Our target was a tail assembly chaperone, with this sequence: MAKFKLSLAALPDFKLPVKFKLANDQDVEVIFTVKHKKTSELQELLQKEDLSTKELITAIASDWDLEEEFNEENVIEFADLFPASTVALTTAYMQALAGQRVKN

Our starting binder was an antibody Fv, numbered sequentially along each chain: VH: QVQLVQSGAEVKKPGASVKVSCKASGYTFTDYLINWMRQAPGQGLEWMGWINPNSGDTTYADKFQGRVTFTLDTSISTAYMELSRLRSDDTAVYYCARTRLLDGFLLPGSDIWGQGTLVTVSS VL: DVVMTQSPLSLPVTLGQPASISCRSSQSLLEHGGPSFFHWYLQKPGQSPQLLIYLLLIRASGVPDRFSGSGSGTDFTLKISRVEAEDVGVYYCMQIFNWIYTFGQGTKLEIK

Predicted complex (target, then binder):
Amino acid sequence: MAKFKLSLAALPDFKLPVKFKLANDQDVEVIFTVKHKKTSELQELLQKEDLSTKELITAIASDWDLEEEFNEENVIEFADLFPASTVALTTAYMQALAGQRVKN
Amino acid sequence: QVQLVQSGAEVKKPGASVKVSCKASGYTFTDYLINWMRQAPGQGLEWMGWINPNSGDTTYADKFQGRVTFTLDTSISTAYMELSRLRSDDTAVYYCARTRLLDGFLLPGSDIWGQGTLVTVSS
Amino acid sequence: DVVMTQSPLSLPVTLGQPASISCRSSQSLLEHGGPSFFHWYLQKPGQSPQLLIYLLLIRASGVPDRFSGSGSGTDFTLKISRVEAEDVGVYYCMQIFNWIYTFGQGTKLEIK
């Protein structure tokens, strides 16, 4: 039996499907590429008094499957257009880190 | 140091009103919701509602709608909770607590609580 | 509306042994809607409640690593790997759904 040896080195990014509803009740899915952050890094991030939605999303994610480029300007626009998406992203991300997966 | 300091204990008769204050210090008052909870003797925590010190927006739990009012004095970083038409079952410790609001939609929990204010309602 | 059901309501534990507290919500965190978050609080005897675990799994400042949170959807668990005397108190789960806060009934942890 091959034995997986866990390393303390940084783990690779992974794909995270994030589902939410639009204002017209349409179900949508965006696949983010998210960073494997340590719990201590998340704790430090969430303690910042001036933490913005854009800062939170870019700290967690590095890419998405939208046609638009993943960058600061487009992340701000995305969060403004789809306020439910930030809640959905954060919930799915925390569950993935806890070893839980969003069910289809 | 970050803290919420509440006004002192109150004794009231049924039918009266009570106004509890919650003074914030050590942080930017308008960056956090103020939540109000209560706890009757020997009972669990019960949420009463919140107020946003930046916008003045409020949400009241259905049970208290029409009897509770949240107000602010931002010049002294103070929130107030007023409960009217008091009954004996309103006897409880009342708490304020702050909750970080990240751009209006991420709530990491209530990290700082006031010390509590005992309100006793008796004939 | 949301109902949070904790079990057990009373939890006697021997010092040094593990403890586990369950919380079930009538409202899934995974469903779409307004803000939906889950936290754990501890109220030690004679004290105000204190934040223990937030956003399912993040320990609040100063909380020892023997505390951990897990769960998804409607089922959540708080674990203490080894109970110490200072862990005595009442544990509350809490869900925020669509800006409405709902506490569980509380679980009283005692040393037997």

The site was largely helical. Heavy-chain CDR-H3 lay against target Leu51 to Thr53 and around Val87, while light-chain CDR-L2 covered a hydrophobic patch including target Leu42, Leu46 and Met94. Every structure and binding outcome that follows was computed, and none was measured.

## Step 1: Light-chain 56 and 57

The light-chain L56I plus L57A variant was predicted to engage the target far less strongly than the starting design did. Leu56 had touched target Met94 and Gln95, and Leu57 target Met94, Leu97 and Ala98. The variant could not be placed reliably, and the pair alone could not tell us which substitution mattered.

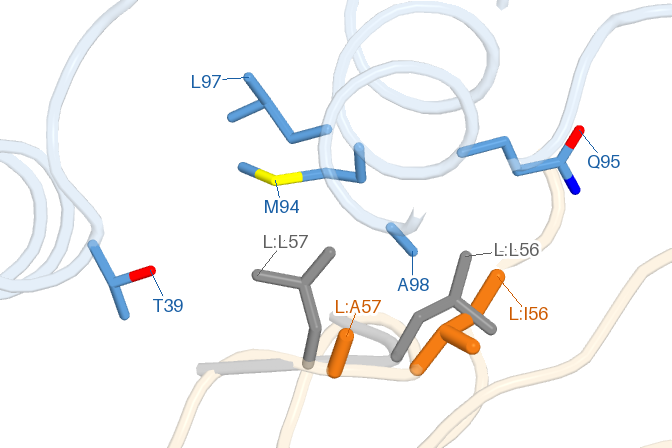
Light-chain L56I and L57A are overlaid on the earlier pose near target Met94 and Ala98, with old side chains gray, new ones orange and target residues blue. The close-ups each come from a single predicted structure, whose polar contacts are dashed; only those that persist from model to model count as bonds in the text.

## Step 2: Light-chain 56

For light-chain L56I alone, essentially no effect on affinity was expected. Isoleucine kept the contacts with target Met94 and Gln95 and also reached Ala98, which pointed to L57A as the likely problem before. The start remained our working design.

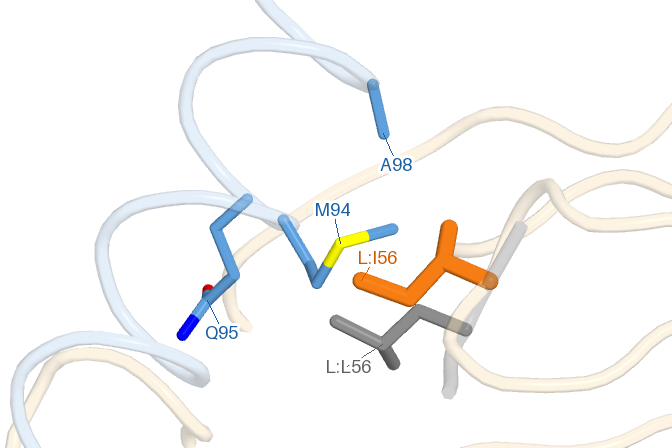
Light-chain L56I is shown with target Met94, Gln95 and Ala98.

## Step 3: Light-chain 57 and 58

Basically, light-chain L57D with I58L pushed predicted binding far downward. Ile58 had rested against target Leu42, Gln43 and Met94, and no dependable pose emerged for the variant. Burying aspartate's charge in a hydrophobic patch was plausibly costly, though I58L may have contributed. Both were dropped.

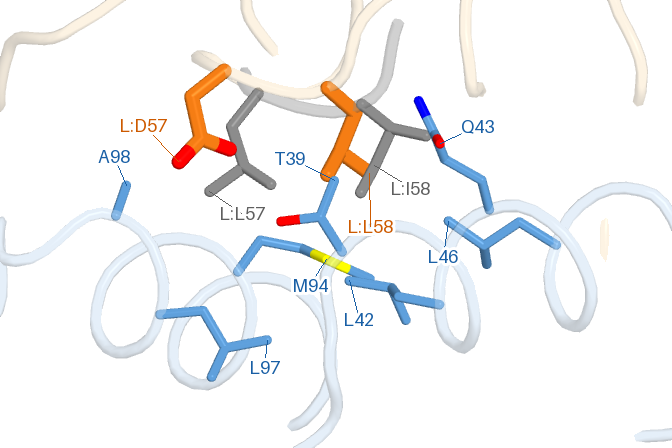
Light-chain L57D and I58L appear near target Leu42, Met94 and Leu97.

## Step 4: Light-chain 57

Here light-chain L57S lowered predicted binding, and again the pose was uncertain. Small, polar serine presumably could not replace leucine against target Met94, Leu97 and Ala98. Every variant lacking this leucine had fared worse, and it stayed.

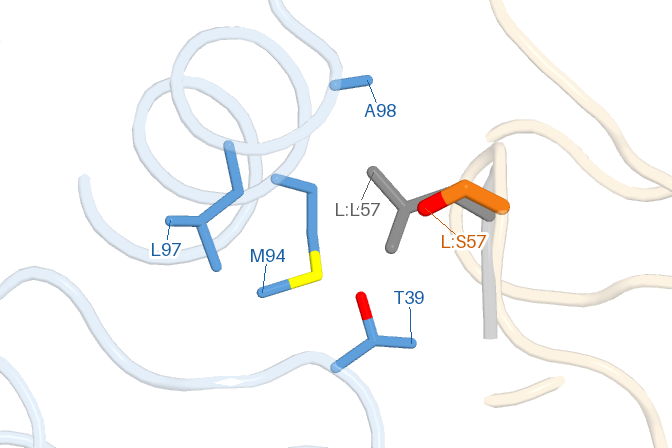
Light-chain L57S is shown with target Met94, Leu97 and Ala98.

## Step 5: Heavy-chain 105 and 108

The heavy-chain F105I plus P108F variant was predicted to engage the target more strongly than the working design did, and replaced it. Position 105 kept target Thr86 and traded Val87 for Pro83. Where proline had made no lasting contact, Phe108 reached target Leu46. That added hydrophobic packing may have outweighed contacts lost by light-chain Leu30 and His32, but neither substitution was tried alone.

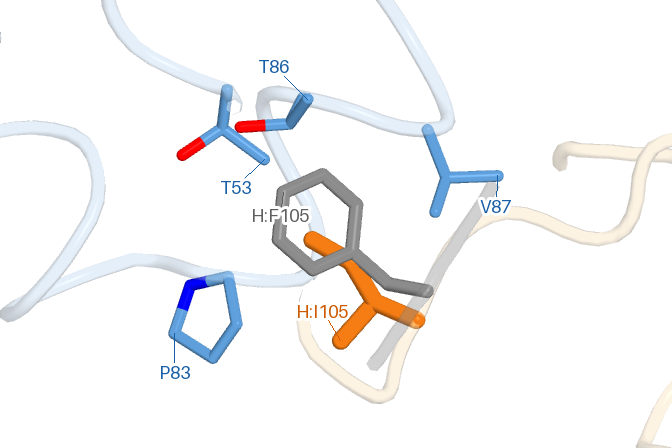
Heavy-chain F105I appears beside target Pro83, Thr86 and Val87.

## Step 6: Heavy-chain 102 and 106

The computed effect of heavy-chain L102K with L106E on affinity was detrimental. Leu102 had lain along target Leu51, Ser52 and Thr53; lysine covered Asp50 to Ser52 and hydrogen-bonded to the Leu51 backbone. Glu106 lost leucine's contact with target Thr90. The new bond apparently could not pay for exchanging two leucines for charged residues, so both leucines stayed.

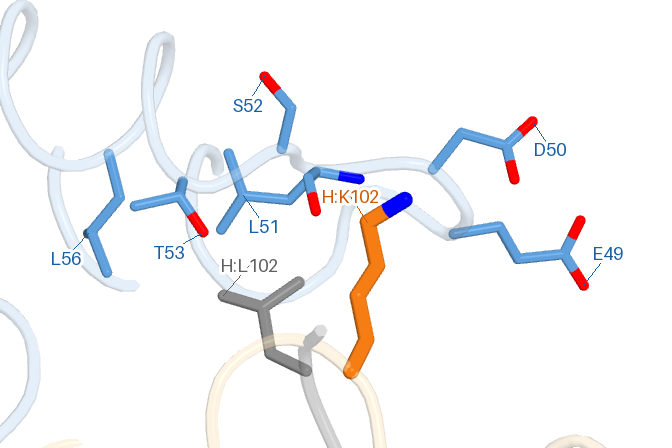
Heavy-chain L102K is shown along target Asp50, Leu51 and Ser52.

## Step 7: Light-chain 55 and 59

Light-chain L55F with R59T pushed predicted binding upward, and both were carried forward. Leu55 had by then touched only target Leu46, whereas the larger phenylalanine also reached Met94. Thr59 kept arginine's backbone hydrogen bond to target Gln43 and added another to the same residue. Either could have helped.

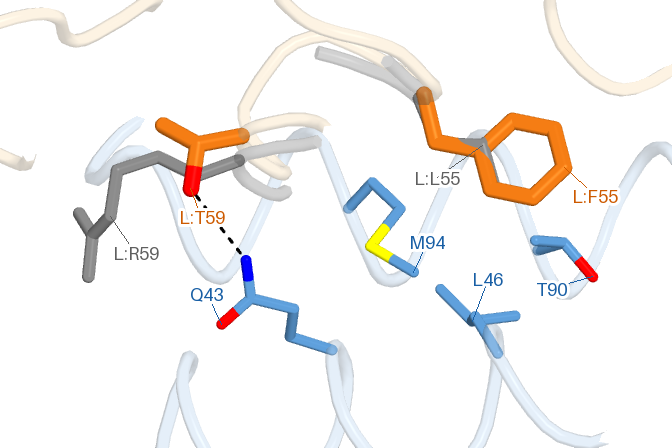
Light-chain L55F and R59T appear with target Gln43, Leu46 and Met94.

## Step 8: Light-chain 59

Here the light-chain reversal T59R kept modelled binding about steady. The extra hydrogen bond to target Gln43 disappeared while the backbone one survived, suggesting that Phe55 had supplied most of the previous gain. The working design kept Thr59.

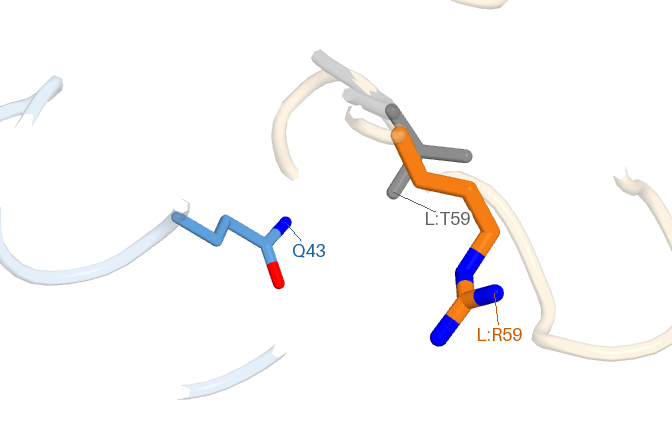
Light-chain T59R is shown beside target Gln43.

## Step 9: Light-chain 54

The light-chain Y54F variant was predicted to engage the target about as strongly as the working design did. At this framework position, either ring leaned on target Leu46, so the hydroxyl seemed dispensable. Tyr54 stayed.

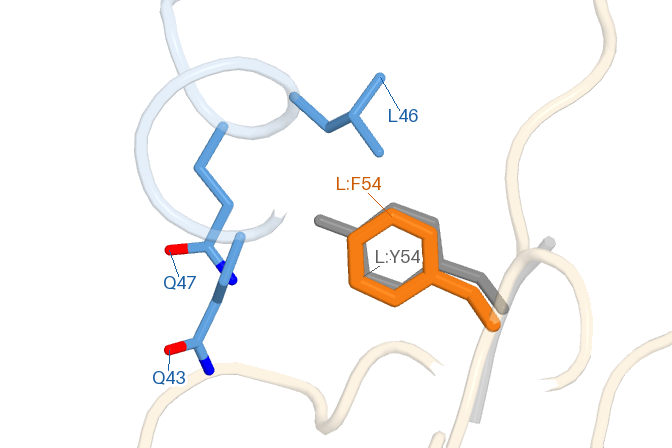
Light-chain Y54F appears with target Gln43, Leu46 and Gln47.

## Step 10: Light-chain 37 and 56

The predicted effect of light-chain F37V with L56I on affinity was beneficial, and both joined the working design. In CDR-L1, Phe37 had pressed against target Thr90, Thr91 and Met94; valine merely grazed Val87 and Thr91. Meanwhile, position 56 added target Met94 to its Gln95 contact, light-chain Leu29 and Leu30 gained target Thr91, and light-chain Phe55 gained target Thr90. Perhaps removing a bulky ring let its neighbours settle closer. L56I had been neutral earlier, but F37V was never tried alone.

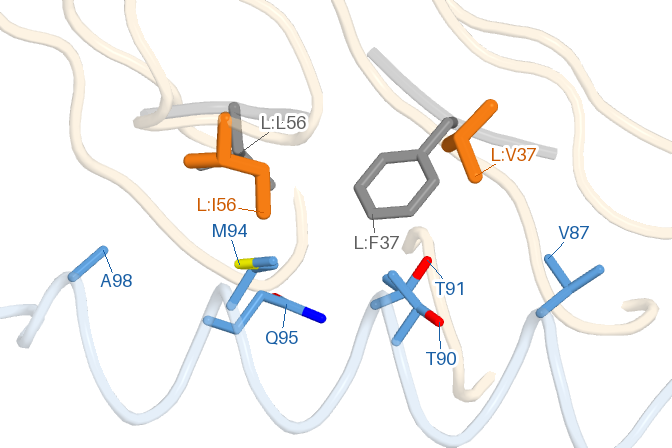
Light-chain F37V and L56I are shown near target Val87, Thr91, Met94 and Gln95.

## Step 11: Heavy-chain 103, light-chain 36

Basically, heavy-chain D103N with light-chain S36Y moved predicted binding nowhere, and neither was kept. Asp103 had hydrogen-bonded to the backbone and side chain of target Thr53; asparagine bonded instead to target Thr86 and the Ala79 backbone, possibly an even trade. Position 36 held target Thr91 through its own backbone, whether serine or tyrosine.

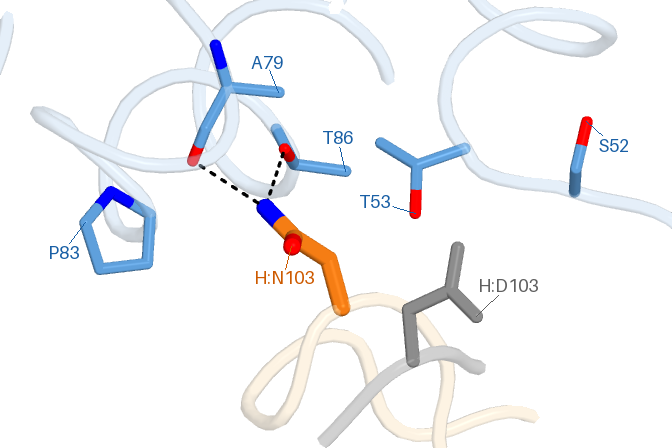
Heavy-chain D103N appears among target Thr53, Ala79 and Thr86.

## Step 12: Heavy-chain 103 and 108

Here heavy-chain D103H with F108E sharply lowered predicted binding, and both were dropped. Histidine preserved aspartate's hydrogen bonds to target Thr53, but glutamate scarcely reached target Leu46, where phenylalanine had packed. Putting a charge beside that leucine seemed the likelier cause, although histidine could have shared the blame.

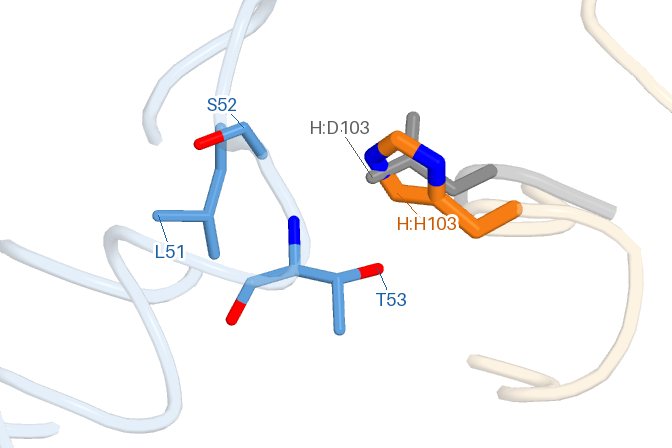
Heavy-chain D103H is shown with target Leu51, Ser52 and Thr53.

## Step 13: Light-chain 55

The light-chain F55L variant was predicted to engage the target more strongly than the working design did, and took its place. Both side chains touched target Leu46, Thr90 and Met94, so the local contacts did not explain it. Elsewhere, heavy-chain Leu107 took over from Leu106 against target Val87 and Thr90, and heavy-chain Leu102 gained target Thr53. Phenylalanine had looked helpful before light-chain positions 37 and 56 changed, so the preferred size may have depended on those neighbours.

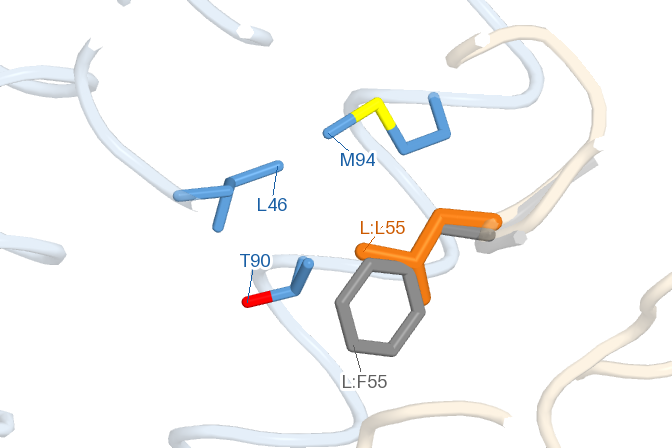
Light-chain F55L appears against target Leu46, Thr90 and Met94.

## Step 14: Light-chain 30

For light-chain L30V, no real effect on affinity was expected. Leucine had touched target Thr91 and Ala92, while the shorter valine made no persistent contact, suggesting that this packing contributed little. Leu30 stayed.

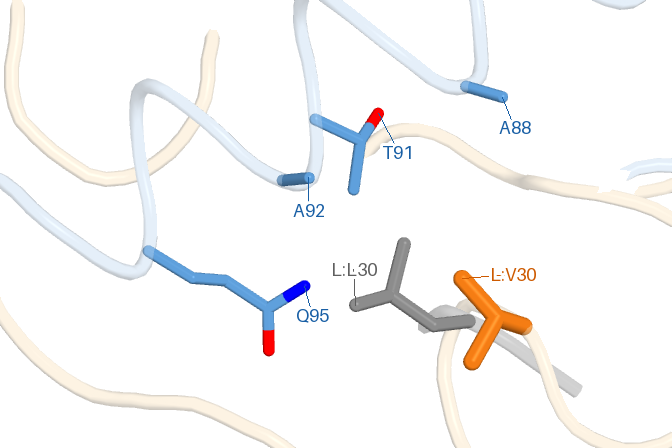
Light-chain L30V is shown near target Thr91 and Ala92.

## Step 15: Light-chain 35 and 58

Light-chain P35L with I58Y pushed predicted binding steeply downward, and neither was kept. Pro35 had sat on target Val87 and Ala88, whereas leucine only brushed Ala84. Tyr58 retained isoleucine's target partners, Leu42, Gln43, Leu46 and Met94, yet light-chain Thr59 and Gly73 lost hydrogen bonds to target Gln43 and Gln95, respectively. Losing proline's rigidity or adding tyrosine's bulk could have disturbed the fit.

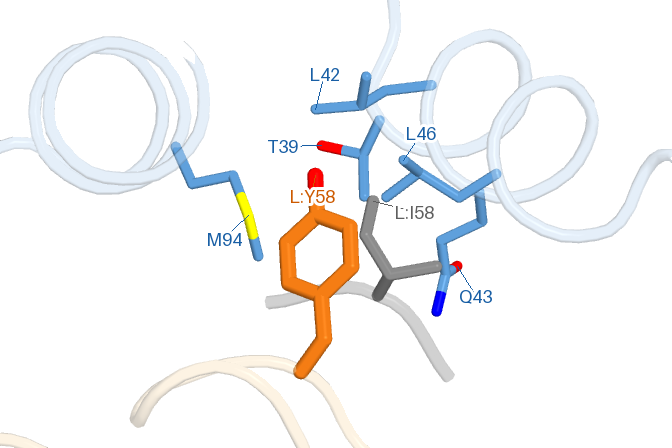
Light-chain I58Y appears with target Leu42, Gln43, Leu46 and Met94.

## What the predictions favored

The best design came from step 13 and was predicted to bind far better than the start. It carried heavy-chain F105I and P108F with light-chain F37V, L56I and R59T: VH: QVQLVQSGAEVKKPGASVKVSCKASGYTFTDYLINWMRQAPGQGLEWMGWINPNSGDTTYADKFQGRVTFTLDTSISTAYMELSRLRSDDTAVYYCARTRLLDGILLFGSDIWGQGTLVTVSS VL: DVVMTQSPLSLPVTLGQPASISCRSSQSLLEHGGPSVFHWYLQKPGQSPQLLIYLILITASGVPDRFSGSGSGTDFTLKISRVEAEDVGVYYCMQIFNWIYTFGQGTKLEIK

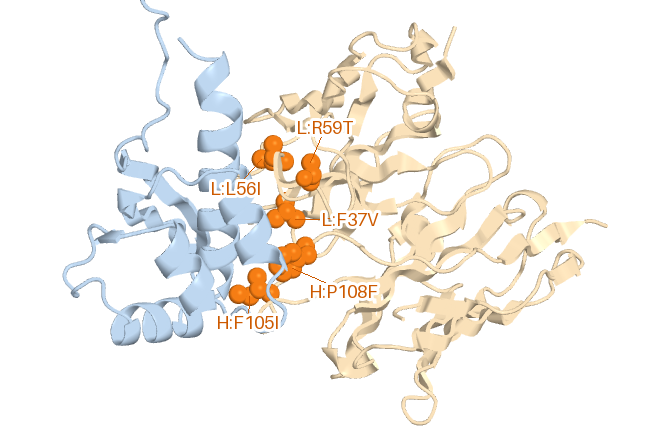
The final complex shows the target in pale blue, the binder in pale orange and side chains differing from the start as orange spheres.

So what did this target want? The predictions favored hydrophobic coverage of its Leu46 and Met94 patch by light-chain positions 55 to 58: leucine at 55 in the final setting, leucine or isoleucine at 56, isoleucine at 58 and, most clearly, leucine at 57. Nearby, the favored light chain combined Pro35 with a small Val37, while positions 30, 54 and 59 tolerated the alternatives tried.

On the heavy chain, the favored combination placed Phe108 on target Leu46, aliphatic side chains at 102, 105 and 107, and hydrogen-bonding residues at 100 and 103. The predictions argued against shrinking light-chain Leu57 and, on the evidence of paired substitutions, against putting charges in place of hydrophobic contacts or enlarging light-chain positions 35 and 58 together.